Reshaping a minibinder against cytochrome b5

A histidine that normally helps hold the heme of cytochrome b5 sits in a loop at the edge of our binding site. Nearby, short helices and strands present aromatic, aliphatic and acidic side chains to a helical minibinder of 82 residues.

Target sequence: MASENSTVDTAYTKFYTREEVAKHNNNTDLWFIIHNKVYNVTEFTTKYHPGGEEVLLEQGGQDCTEVFEDIGHSSDARELMEKFKIGE

Starting binder: SSAAAAEAARVERIHMRTLRKVTRLWRLTKSRRYKRRLRYMAKVMIMAGIFGDVEDKRKAIRRGRRLVREVTRFLGVPNDDQ

Folding the sequences together gives this model.
Amino acid sequence: MASENSTVDTAYTKFYTREEVAKHNNNTDLWFIIHNKVYNVTEFTTKYHPGGEEVLLEQGGQDCTEVFEDIGHSSDARELMEKFKIGE
Amino acid sequence: SSAAAAEAARVERIHMRTLRKVTRLWRLTKSRRYKRRLRYMAKVMIMAGIFGDVEDKRKAIRRGRRLVREVTRFLGVPNDDQ
């Protein structure tokens, strides 16, 4: 099995201020903060239209850590969310 | 497997249906306490819908359905018991 992760260079983690993240709060550009990491969740705006979109967009650009942890997401879910991560 | 994919699709449909019930009741209820609880439940369910695996979504469905039943009983309207 090829070990491609041995060559991954992650030295350039993108950092965002909370002020910058807060601007990403609409149905064409939607980010969440969870545990000080930034996630691009724009693709989900169509999933909740109609039905939940108002609530989804209200969370846009905001720290959603408490809400995220309320359900007790599995370790598998925590691994899967990495594919939406864009920075810190 | 195709059985796992079918189950995931079923859970997804139920999750979306339950979320729509939660948001409908959120808009309709006049109780400040229930309105706050329903809005919060919608947020939790959305997080599970975006990031959750099938079991996380099942948890969200169970919690959402329980709140829907409680609110419906509070309002005095027949719910899913029929």

All structures and binding outcomes here are computational estimates, and none has been measured. Each step alters the parent, meaning the best binder so far.

We begin with I50V and F51I in the binder's second helix. I50 touches the target's F32, F44 and Y48, while F51 nestles among its F32, I34, Y39, V41, F68, M81 and F84. Against the parent, the pair is predicted to lose. V50 trades target F32 for V41, and I51 keeps only M81. The smaller side chains probably underfill this hydrophobic pocket, though their effects cannot be separated.

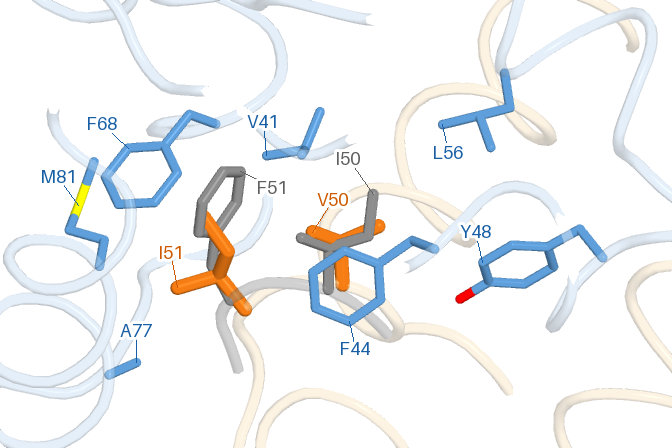
I50V and F51I near target F44, Y48 and M81, with old side chains gray, new ones orange and target residues blue. Only one of the repeated predictions is pictured each time, with dashes for its possible hydrogen bonds; a bond that most other predictions lack is treated as absent in the text.

Next, I50Q alone replaces the isoleucine lying against target F32, F44 and Y48. With this change, the target is expected to find the binder a looser partner. Q50 still reaches F32 and F44 but loses Y48, and its polar amide probably suits these aromatic surroundings poorly.

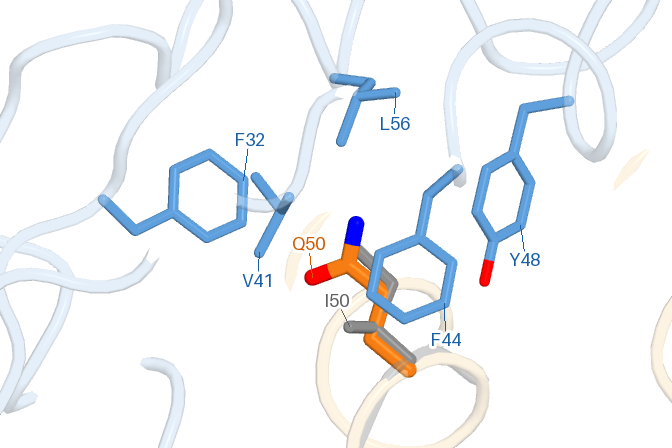
I50Q beside target F32, F44 and Y48.

Y40L and A42L come together in the second helix, where Y40 rests on and hydrogen-bonds to target D70, and A42 touches target V55. The variant is likely on par with the parent, so we keep the parent. L40 has no steady contact, L42 still meets V55, and binder T23 gains target G51. Losses and gains may cancel.

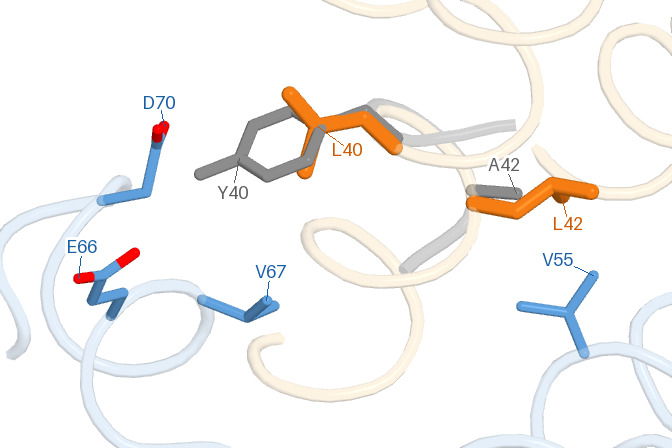
Y40L and A42L with target V55, E66, V67 and D70.

Now we pair L19F and I46T. In the first helix, L19 touches target Y48; in the second, I46 touches target Y48, G52, V55 and L56. According to the prediction, the binder holds the target better, and this becomes the parent. F19 spreads across Y48, G52 and V55, while T46 gives up G52 and hydrogen-bonds to target Q59. Wider ring coverage, the new bond or both could be responsible.

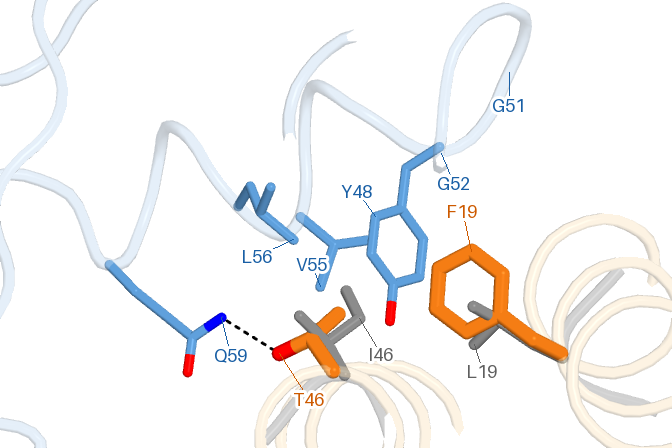
L19F and I46T among target Y48, G52, V55, L56 and Q59.

Y40W replaces the tyrosine that leans on target D70 and hydrogen-bonds to it. The computed advantage goes to the variant, which we carry forward. W40 loses that bond but lies across target E66, V67 and D70. Since leucine found no steady contact here, the broad ring's reach seems to be what helps.

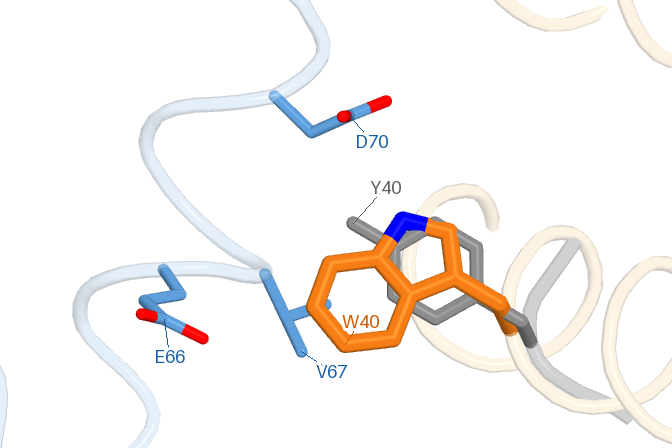
Y40W with target E66, V67 and D70.

D56T alters the third helix, where D56 touches and hydrogen-bonds to target H73, the loop histidine, and also bonds to the backbone of target S74. The target is predicted to gain a tighter partner, giving us a new parent. T56 drops those bonds and settles against target I71, whose backbone now accepts a hydrogen bond from binder K59. A small, uncharged side chain may sit more comfortably by that isoleucine than a carboxylate does.

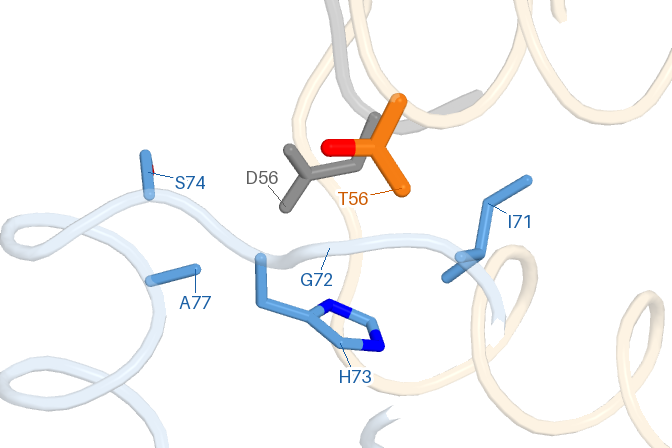
D56T near target I71, G72, H73 and S74.

E12R reverses the charge of a first-helix glutamate that forms a salt bridge with target K47. Binding likely matches the parent's, and the parent stays. R12 finds no steady partner, and binder M16 and G49 also lose K47, while binder K57 no longer sits near that like charge. The bridge may be worth little, or reduced repulsion may offset its loss.

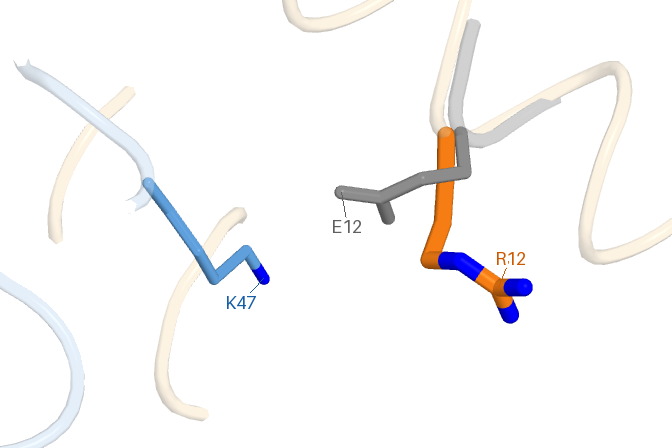
E12R with target K47.

R20Q changes a first-helix arginine that only grazes target K47, P50 and G51. The prediction makes the binder no better or worse at holding the target, so the change is set aside. Q20 merely brushes P50 and G51, suggesting that this position is peripheral.

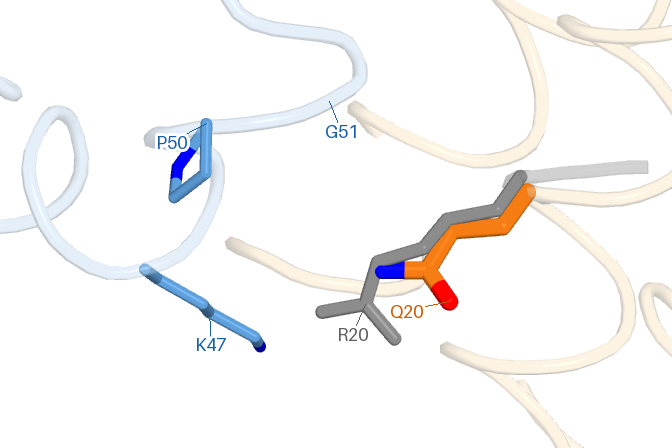
R20Q near target K47, P50 and G51.

F51E replaces the ring enclosed by target F32, I34, V41, F68 and M81. Here the parent has a large predicted advantage. E51 loses those contacts and only skims target A77 and L80. Removing the ring probably empties the pocket, and a carboxylate is costly to bury in its place.

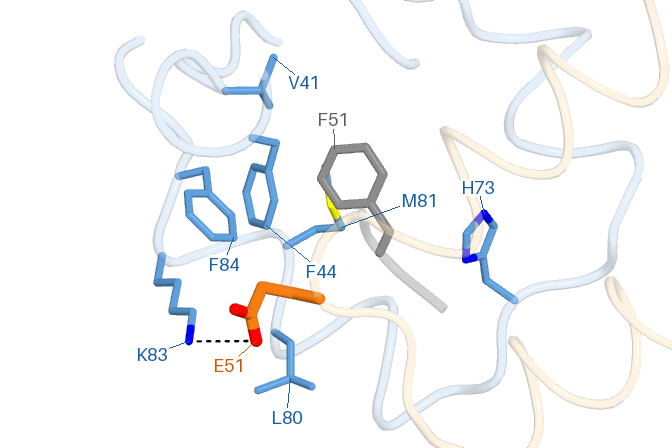
F51E with target V41, F44, L80, M81 and F84.

W26N removes a first-helix tryptophan lying on target E54 and V55. The target is expected to find an equally good partner, and we stay with the parent. N26 makes no steady contact, but binder K43 gains a salt bridge to target E58, which may compensate.

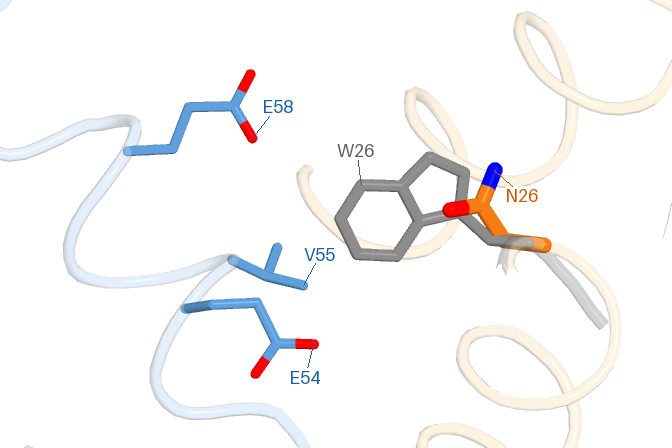
W26N beside target E54, V55 and E58.

K59L changes a third-helix lysine that touches target I71 and hydrogen-bonds to the backbone of I71 and G72. The modelled result is level with the parent, which remains. L59 keeps the nonpolar contact with I71, and binder T56 takes over a bond to G72, perhaps covering for the missing amine.

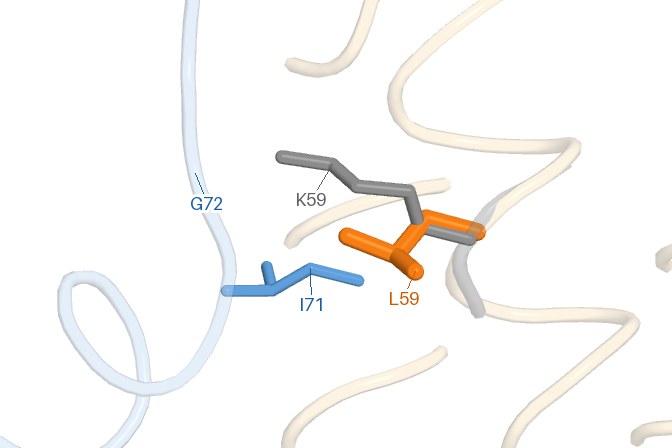
K59L with target I71 and G72.

G52N adds a side chain in the binder's loop after the second helix, where glycine scarcely meets target H73. The prediction is a worse hold on the target. N52 only grazes target L80, while neighboring binder F51 loses target F32 and V41 and gains F84. Binder D53 also comes near the like charge of target D76. Glycine may allow a turn that seats F51 properly.

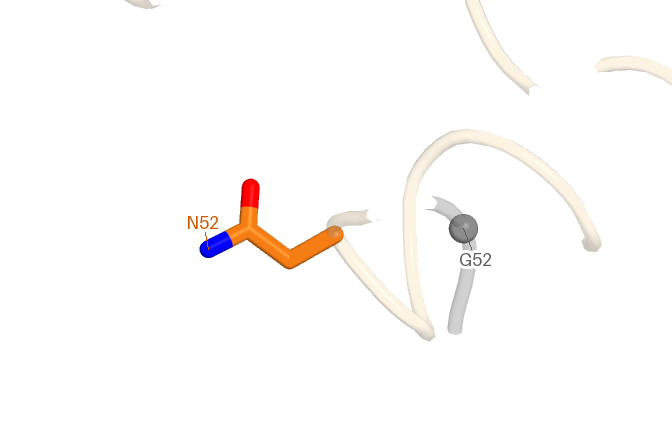
G52N, with the old binder laid onto the new pose and no target residue close enough to draw.

R63S shortens a third-helix arginine that forms a salt bridge with target D70, bonds to its backbone and touches target I71. The comparison favors the parent in predicted binding. S63 only brushes I71, and binder K59 loses its bond to that residue's backbone. Serine apparently lacks the length and charge to secure this acidic edge.

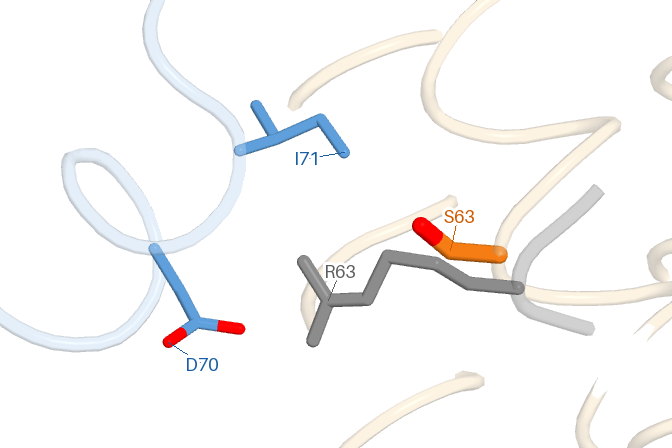
R63S with target D70 and I71.

W26I puts a branched aliphatic side chain in place of the ring on target E54 and V55. The target should, by prediction, notice no difference in grip, so the parent stands. I26 has no steady contact and binder R27 loses its salt bridge to E54, while binder K43 again pairs with target E58. As with asparagine, the ring appears replaceable.

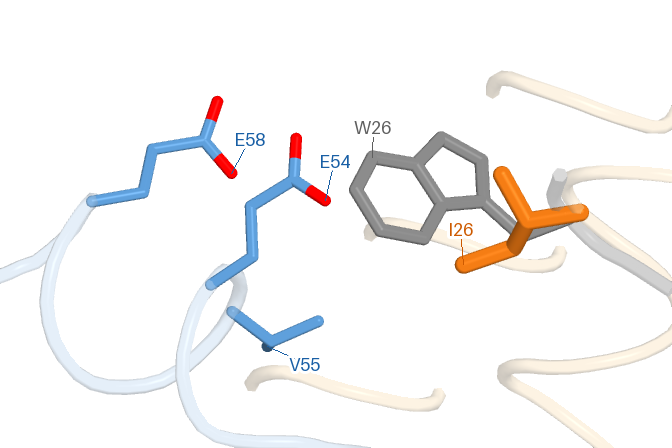
W26I beside target E54, V55 and E58.

R39Y exchanges a second-helix arginine that forms a salt bridge with target E58. Binding is likely comparable, and we retain the parent. Y39 lies against target V55 and E58 and hydrogen-bonds to the latter, plausibly an even trade for the charge pair.

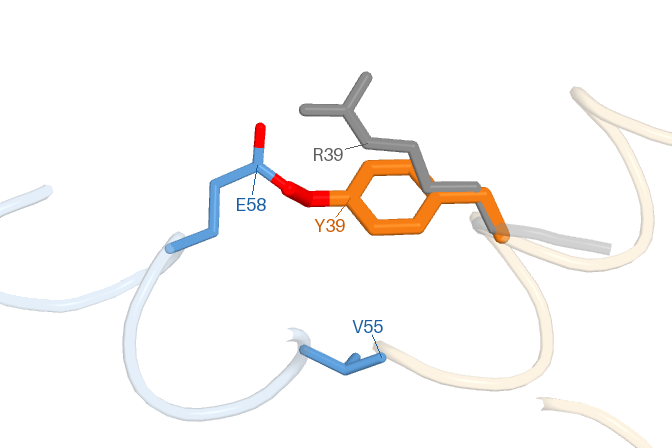
R39Y with target V55 and E58.

K43Q neutralizes a second-helix lysine resting on target Q59 and V67. The computed hold neither improves nor weakens, leaving the parent in place. Q43 keeps the same contacts, so the side chain's length may matter more here than its charge.

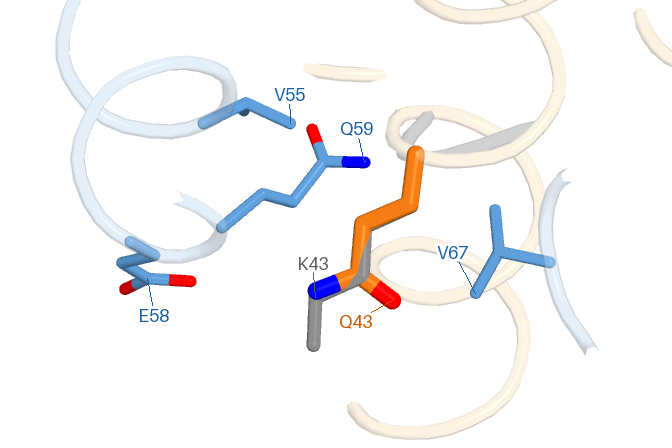
K43Q near target V55, E58, Q59 and V67.

The best design carries L19F, Y40W, I46T and D56T. It is predicted to bind far better than the start, with a confidently modelled interface.

Final binder: SSAAAAEAARVERIHMRTFRKVTRLWRLTKSRRYKRRLRWMAKVMTMAGIFGDVETKRKAIRRGRRLVREVTRFLGVPNDDQ

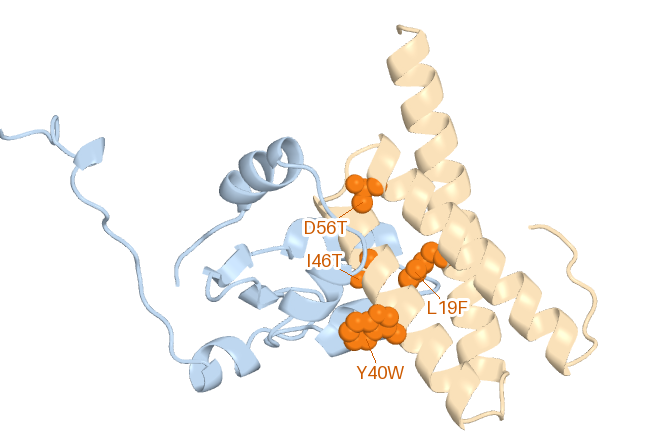
The final complex, with the target pale blue, the binder pale orange and side chains that differ from the start as orange spheres.

For this target, the predictions favor a well-filled hydrophobic center: binder F51 among target F32, I34, V41, F68 and M81, and binder I50 against target F32 and F44. Binder M47 shares this surface but is untested. Around the center, they favor a broad ring at binder position 40 over target E66, V67 and D70, and a small neutral residue at 56 beside target I71. An aromatic at 19 and threonine at 46 are favored as a pair near target Y48. Keep the binder's glycine at 52 and its long, positive R63 facing target D70.

Binder positions 12, 20, 26, 39, 43 and 59 tolerate the changes tried, without predicted gain. The predictions argue against shrinking 50 and 51 together, making 50 polar, and above all putting a negative charge at 51.